User: What is the target, and where is its site?

Expert: It is a DUF4911 domain-containing protein from Halanaerobiaceae. The site is mostly helical, with a loop alongside, and mixes hydrophobic and charged residues. All structures and outcomes here are computed, not measured.

User: The target sequence is: MPDTREVMIKVPRKEIVFIDMLFKAYEGLAMVTVDKKEEGLIILDVTEGTKDDVLGILKNLQEKIPLQIIK

The starting antibody Fv is: VH: EVQLVESGGGVVQPGGSLRLSCAVSGFTVSNYAMHWVRQAPGKGLDWVSLIRGKSGNTYYADSVKGRFTISRDSSKNSLYLQMNSLRTEDTALYYCAKSTMYYGGGKLKIKAIWGQGTMVTVSS VL: DIQMTQSPSSLSASVGDRVTITCRASQSIYYGLNWYQQKPGKAPKLLIYVADNLQSGVPSRFSGSGSGTDFTLTISSLQPEDFATYYCQQFFSDTFTFGPGTKVDIK

Predicted starting complex, target first:
């Protein structure tokens, strides 16, 4: 089970900027950190109250972006 | 029932000052990014300013930097725009606005919420 | 600030016509674009978000496309209630710049 305060995803390099910008533009759901050690790894810091929304949004984005939800 | 209600508009001479208020209900103002957007009569939409929810960082259009200050007061759940050194080109209907991303019905969704605006007229 | 342009600035069209409005950003904004409709005396109404997503309650004759710097709003069969001004808005930066608007008049 993933940590309830972190959601991790992997995306193609081109999509990193878009993911970061989306959650910055519409703040209140997650804080995005791009992992410097592993290419394409993004950490989304969520709360217990926003986790399900964030996971749902990521699942919706998977329909258009080759995005992998790791944990 | 989220509501945004602007007030404080009026007629002021060039060089004057005015403070706009946006009374917020249905959410905590300091948790979300909040915007001011203006529209001069017969003209297009002109983004004015943003205050970030968590950081409280502020951003301004170049045309208002140094003259306008966005702020909020969590105890009154209100957003403000202090406007100084007003010019005739600042004449406009001023809206406060919030956009929220959420998940519903199997889709990423945006709810965009605007007030009705408050009119500012800068004229001699 | 990211500069946004729109074309055309205005148009007149007949009911049933296909209408295309374009928006261009001065730098890549990826999918970071919304479209708004505004009727006289009303606050703007969100139509399309994140380039191509239709807002709830917006008729399916509206669609959005594009990414990067070039974006299009299409009305597949213009209706009398579609006379309005249409604005694109970028949300890629900390300055949420609008395009100058496209006024659509119905003949």
């Amino acid at each position: 089970m993933p940590d309830t305060r972190e959601v991790m995803i992997k995306v193609p390099r081109k999509e990193i900027v878009f993911i970061d910008m989306l959650f910055k533009a519409y703040e209140g759901l997650a804080m995005v950190t791009v992992d410097k050690k592993e290419e394409g790894l993004i950490i989304l810091d969520v709360t217990e109250g926003t986790k399900d929304d964030v996971l749902g949004i990521l699942k919706n984005l998977q329909e258009k972006i080759p995005l992998q939800i790791i944990k | 029932e989220v509501q945004l209600v602007e007030s404080g508009g009026g007629v002021v001479q060039p060089g004057g000052s005015l403070r706009l208020s946006c009374a917020v209900s249905g959410f905590t103002v300091s948790n979300y990014a909040m915007h001011w957007v203006r529209q001069a009569p017969g003209k297009g939409l002109d983004w004015v300013s943003l205050i970030r929810g968590k950081s409280g960082n502020t951003y301004y259009a170049d045309s208002v930097k140094g003259r306008f200050t966005i702020s909020r007061d969590s105890s009154k759940n209100s957003l403000y725009l202090q406007m100084n050194s007003l010019r005739t080109e600042d004449t406009a209907l001023y809206y406060c606005a919030k956009s929220t991303m959420y998940y519903g019905g199997g889709k990423l969704k945006i709810k965009a919420i605007w007030g009705q605006g408050t009119m500012v007229t800068v004229s001699s | 600030d990211i500069q946004m342009t729109q074309s055309p600035s205005s148009l007149s069209a007949s009911v049933g016509d296909r209408v295309t409005i374009t928006c261009r950003a001065s730098q890549s904004i990826y999918y970071g674009l919304n479209w708004y409709q505004q009727k006289p005396g009303k606050a703007p109404k969100l139509l399309i978000y994140v380039a191509d997503n239709l807002q709830s309650g917006v008729p399916s004759r509206f669609s959005g496309s594009g990414s990067g710097t070039d974006f299009t709003l299409t009305i597949s069969s213009l209706q009398p209630e579609d006379f309005a001004t249409y604005y694109c808005q970028q949300f890629f930066s900390d300055t949420f710049t609008f395009g100058p608007g496209t006024k659509v008049d119905i003949k």

Numbering is sequential along each chain. Heavy-chain K107 grazes target N60, and light-chain F91 rests against target M21, L22, A25 and Y26. How do K107N and F91H together affect the bound state?

Expert: It is predicted to be greatly destabilised relative to the reference, meaning the best design so far. No reliable pose emerges. Histidine may be too polar for that patch, though either edit could be responsible.

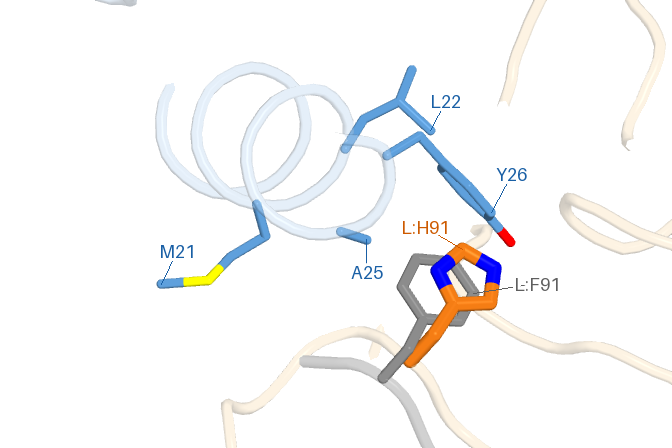
Light-chain F91H with target M21, L22, A25 and Y26; close-ups show the old side chain gray, the new orange and target residues blue. These views use one predicted model apiece and draw its polar contacts as dashes; some don't hold up in repeat predictions, and the text doesn't count them.

User: Heavy-chain Y103 touches target D53, G56 and I57, and heavy-chain I110 touches target Y26. What is the verdict on Y103F with I110M?

Expert: Unfavourable; predicted binding goes down. Both replacements keep those contacts, but heavy-chain L108 loses its backbone hydrogen bond to target N60, suggesting that CDR-H3 shifts.

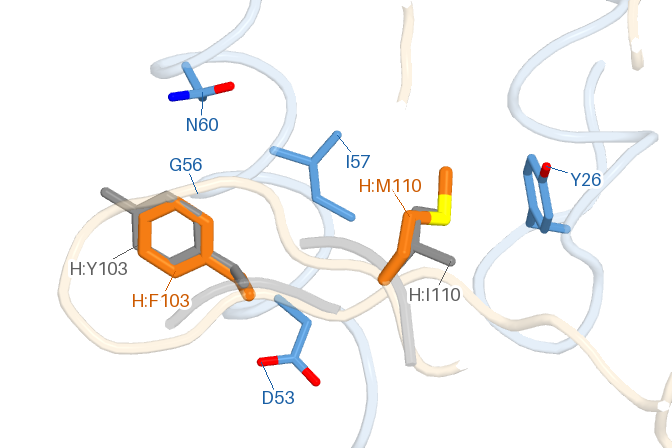
Heavy-chain Y103F and I110M with target Y26, D53, G56, I57 and N60.

User: Light-chain F92 lies against target V17 and M21. Is F92Y harmful or helpful, paired with heavy-chain I110Y beside target Y26?

Expert: Very harmful, the prediction suggests. The complex has no dependable pose. A bulky ring or a buried hydroxyl may fit poorly.

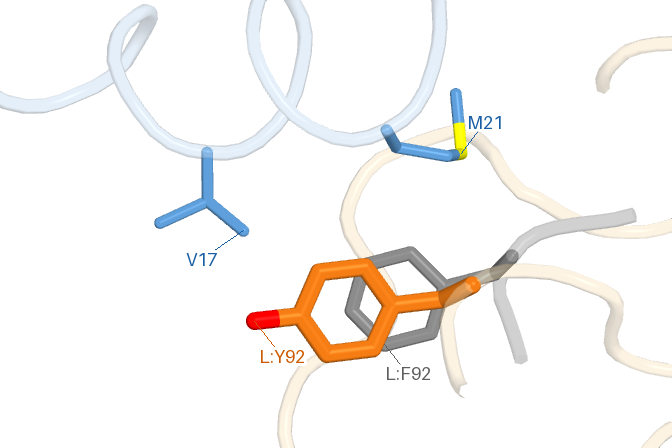
Light-chain F92Y with target V17 and M21.

User: Besides bonding to target N60, heavy-chain L108 contacts target I57 and L61. Light-chain F96 contacts target A25. Is L108I with F96T a gain-of-binding variant?

Expert: No, it is predicted to lose binding. I108 meets target I57 and N60 but misses L61, and T96 makes no lasting contact. Reduced hydrophobic coverage probably costs it.

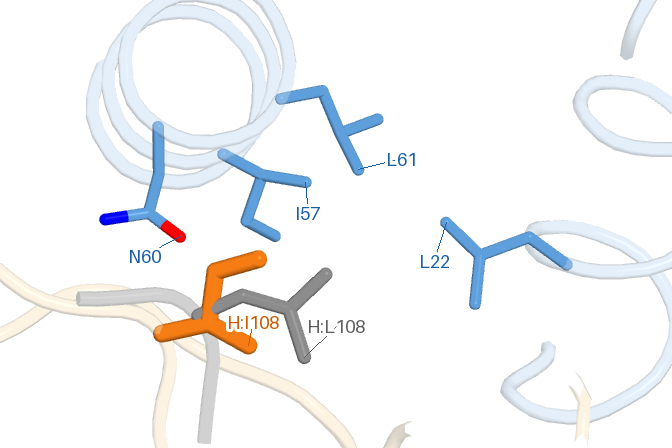
Heavy-chain L108I with target L22, I57, N60 and L61.

User: Heavy-chain M101 nestles among target L22, F23, Y26, L29 and I57. Is M101L likely to be harmful, together with light-chain F96Y beside target A25?

Expert: Yes, harm is predicted. Y96 keeps target A25, but L101 reaches only target Y26 and I57. Leucine may lack methionine's reach into this pocket.

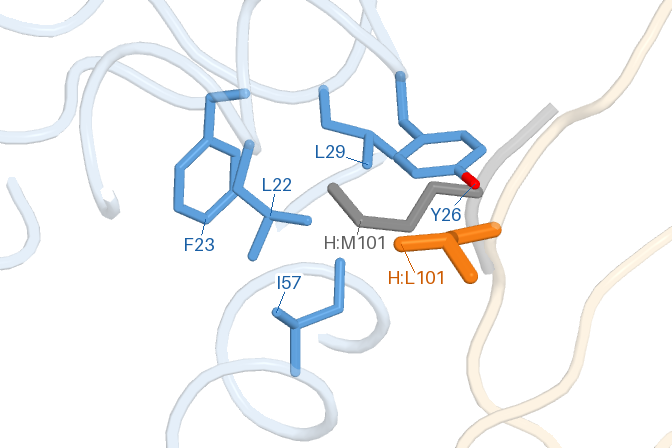
Heavy-chain M101L with target L22, F23, Y26, L29 and I57.

User: Light-chain N53 just brushes target K64. How would you characterise the impact of N53D?

Expert: The modelled bound state is strongly destabilised. No convincing pose remains, so contacts cannot explain why an acid fares badly near a lysine.

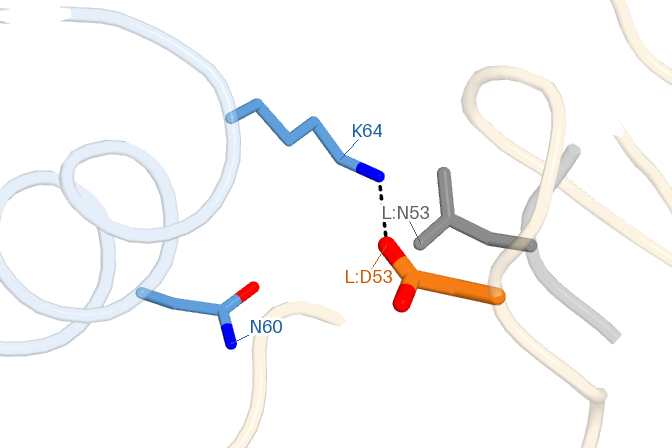
Light-chain N53D with target N60 and K64.

User: Heavy-chain R52 touches target K24 and E27, hydrogen-bonding to the K24 backbone. Heavy-chain Y102 skims target I57. What verdict do R52K and Y102D get?

Expert: Very unfavourable; computed binding drops sharply, with no trustworthy pose. Lysine may not reproduce arginine's hydrogen bonding, or aspartate may be unwelcome beside a hydrophobic residue.

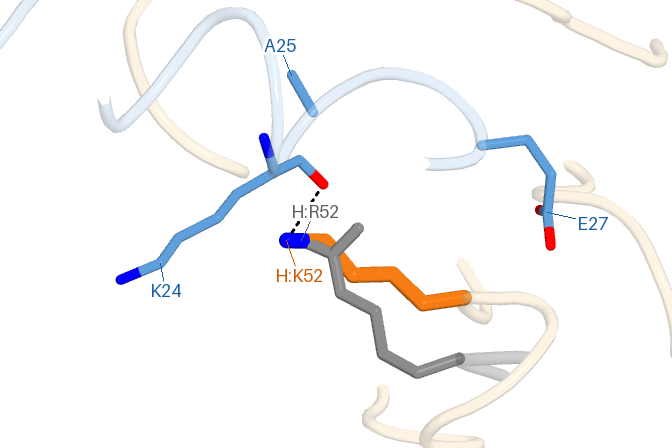
Heavy-chain R52K with target K24, A25 and E27.

User: Is heavy-chain Y103H, where tyrosine covers target D53, G56 and I57, harmful or helpful?

Expert: Harmful, going by the prediction. Histidine keeps target D53 and G56 but loses I57, and the backbone bond from heavy-chain L108 to target N60 disappears. The larger ring probably covers this helix better.

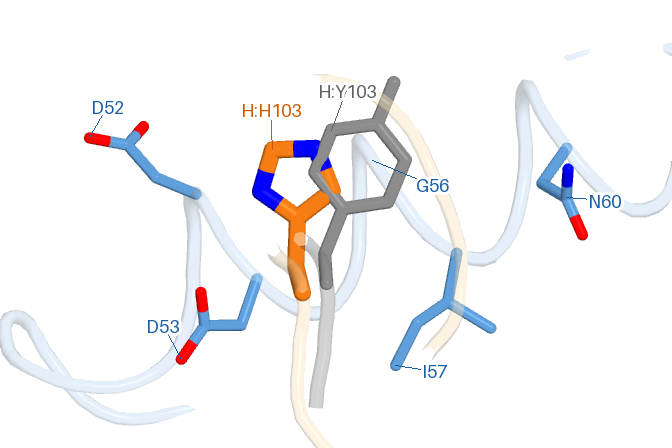
Heavy-chain Y103H with target D52, D53, G56, I57 and N60.

User: Light-chain G32 hardly reaches target F18 and M21. Does G32L, with light-chain F96Y beside target A25, count as a gain of binding?

Expert: Yes, it gains predicted binding, and both edits enter the reference. L32 settles against target F18, M21 and L22, while Y96 only grazes A25. Heavy-chain R52 also gains a salt bridge to target E27. Leucine plausibly fills a hydrophobic gap left by glycine, though this step does not isolate it.

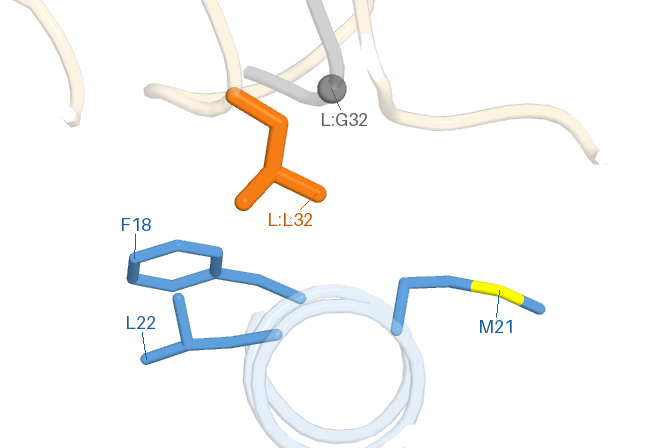
Light-chain G32L with target F18, M21 and L22.

User: Light-chain N53 now hydrogen-bonds to target N60. Is N53D likely to be harmful in this setting?

Expert: Yes, it is predicted to be very harmful. D53 trades that bond for a salt bridge to target K64. Light-chain D52 already pairs with that lysine, so a second acid may not repay the cost of shedding water.

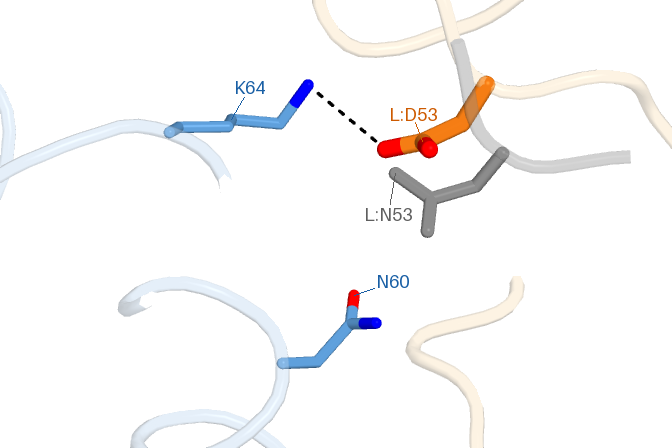
Light-chain N53D with target N60 and K64.

User: Heavy-chain N31 and T100 lightly touch target E27 and Y26, respectively. What do N31S and T100S do to the bound state?

Expert: It is predicted to be stabilised, and both are carried forward. S31 has no persistent contact, S100 still grazes target Y26, and light-chain Y31 picks up target I65. These contacts do not clearly explain the gain.

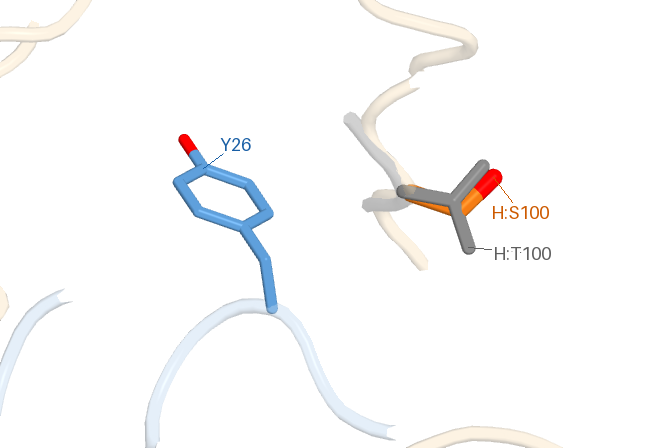
Heavy-chain T100S with target Y26.

User: Light-chain D52 forms a salt bridge with target K64, and light-chain Y96 brushes target A25. What is your verdict on D52S with Y96D?

Expert: Unfavourable; expected binding falls. S52 offers target K64 only a hydrogen bond, D96 has no stable contact, and light-chain Y31 loses its bond to the target K64 backbone. A looser hold on that lysine may contribute.

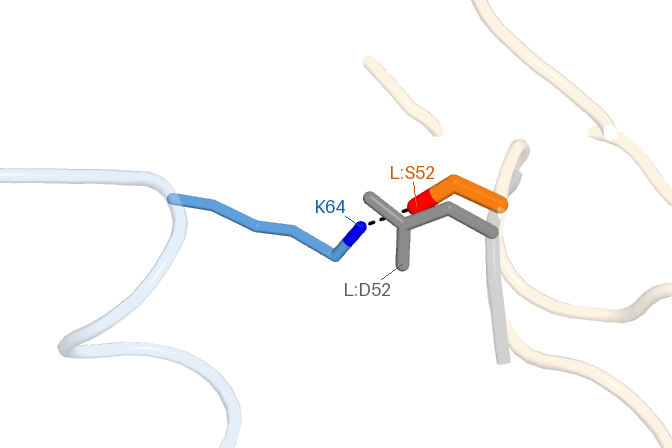
Light-chain D52S with target K64.

User: Heavy-chain L108 now lies against target I57 and N60, and heavy-chain I110 against target Y26. Is L108V with I110A harmful or helpful?

Expert: Harmful, as modelled. V108 touches target G56 and I57, while A110 no longer holds Y26. The shorter side chains probably leave hydrophobic surface uncovered.

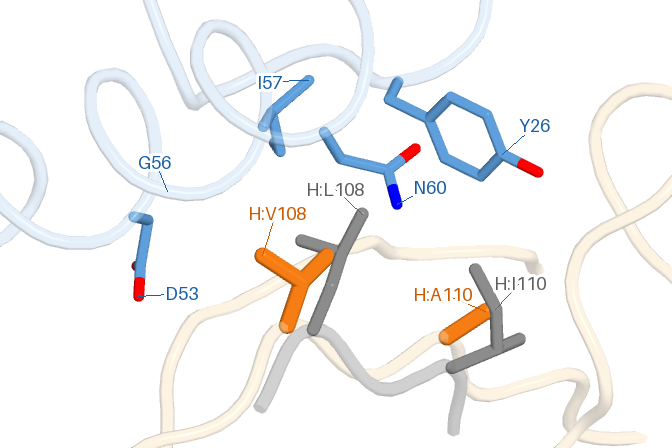
Heavy-chain L108V and I110A with target Y26, D53, G56, I57 and N60.

User: Heavy-chain M101 now contacts just target Y26 and I57. Should M101I be considered a gain-of-binding variant?

Expert: Yes, it is predicted to gain binding and becomes the reference. Isoleucine keeps both contacts, heavy-chain A33 regains a backbone hydrogen bond to target E27, and heavy-chain L108 adds target G56. Branching near the backbone may steady the loop in a way leucine does not, although M101L comes in a different background.

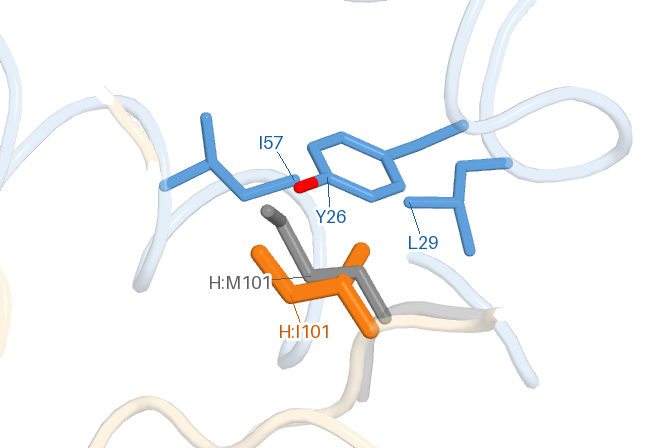
Heavy-chain M101I with target Y26, L29 and I57.

User: Light-chain Y30 rests on target V17 and F18, and light-chain N53 still bonds to target N60. Is Y30W with N53D likely to be harmful?

Expert: Yes, a large loss is predicted. W30 keeps both contacts and hydrogen-bonds to the target K14 backbone, while D53 again switches to target K64. Given its showing alone, N53D is the likelier cause.

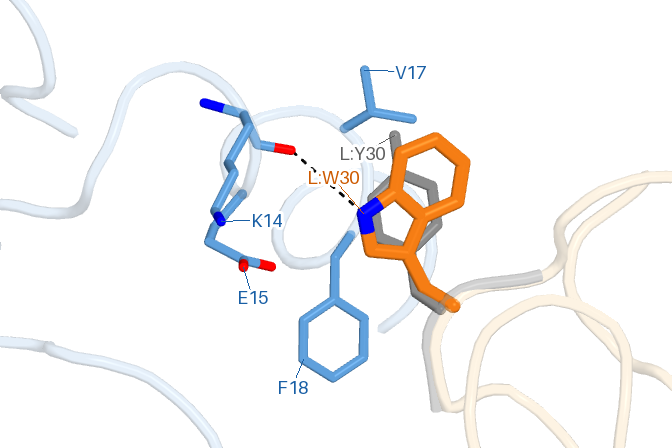
Light-chain Y30W with target K14, E15, V17 and F18.

User: Light-chain framework residue Y49 skims target Y26. How does Y49F, with light-chain Y30W over target V17 and F18, affect the bound state?

Expert: The computed bound state is stabilised, and both edits are kept. W30 retains its packing and hydrogen-bonds to target E15 and the K14 backbone, while F49 still only skims target Y26. The indole's size and NH donor plausibly suit this helix, but neither edit is tested alone.

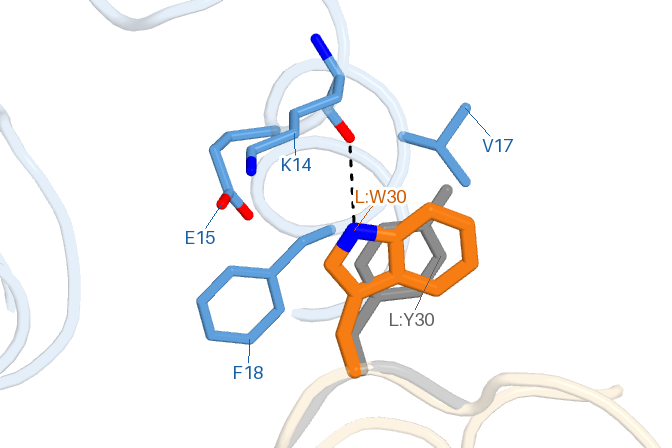
Light-chain Y30W with target K14, E15, V17 and F18.

User: Which design is best overall?

Expert: The reference after that step: VH: EVQLVESGGGVVQPGGSLRLSCAVSGFTVSSYAMHWVRQAPGKGLDWVSLIRGKSGNTYYADSVKGRFTISRDSSKNSLYLQMNSLRTEDTALYYCAKSSIYYGGGKLKIKAIWGQGTMVTVSS VL: DIQMTQSPSSLSASVGDRVTITCRASQSIWYLLNWYQQKPGKAPKLLIFVADNLQSGVPSRFSGSGSGTDFTLTISSLQPEDFATYYCQQFFSDTYTFGPGTKVDIK

It carries heavy-chain N31S, T100S and M101I, and light-chain Y30W, G32L, Y49F and F96Y. It is predicted to bind far better than the start, with a confidently modelled interface.

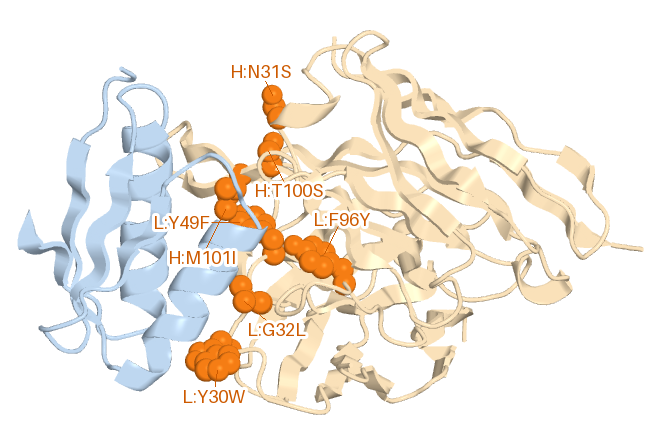
The whole final complex, with the target pale blue, the binder pale orange and side chains that differ from the start as orange spheres.

User: What does this target want from a binder?

Expert: The predictions favour well-fitted hydrophobic side chains. Light-chain W30, Y31, L32 and F92 cover the patch of target V17, F18, M21 and L22, with light-chain F91 on target A25 and Y26. Aliphatic heavy-chain I101, L108 and I110 gather around target Y26 and I57, while heavy-chain Y103 lays a ring on target G56.

They also favour polar partners around that core: heavy-chain R52 for target E27, acidic light-chain D52 and D94 for target K64 and K24, and neutral light-chain N53 for target N60.

The clearest things to avoid are aspartate at light-chain 53, even when it makes a salt bridge, and histidine at heavy-chain 103. Paired edits argue more tentatively against shrinking heavy-chain 108 and 110, putting a ring at heavy-chain 110, making light-chain 91, 92 or 96 much more polar, and replacing heavy-chain R52 or light-chain D52.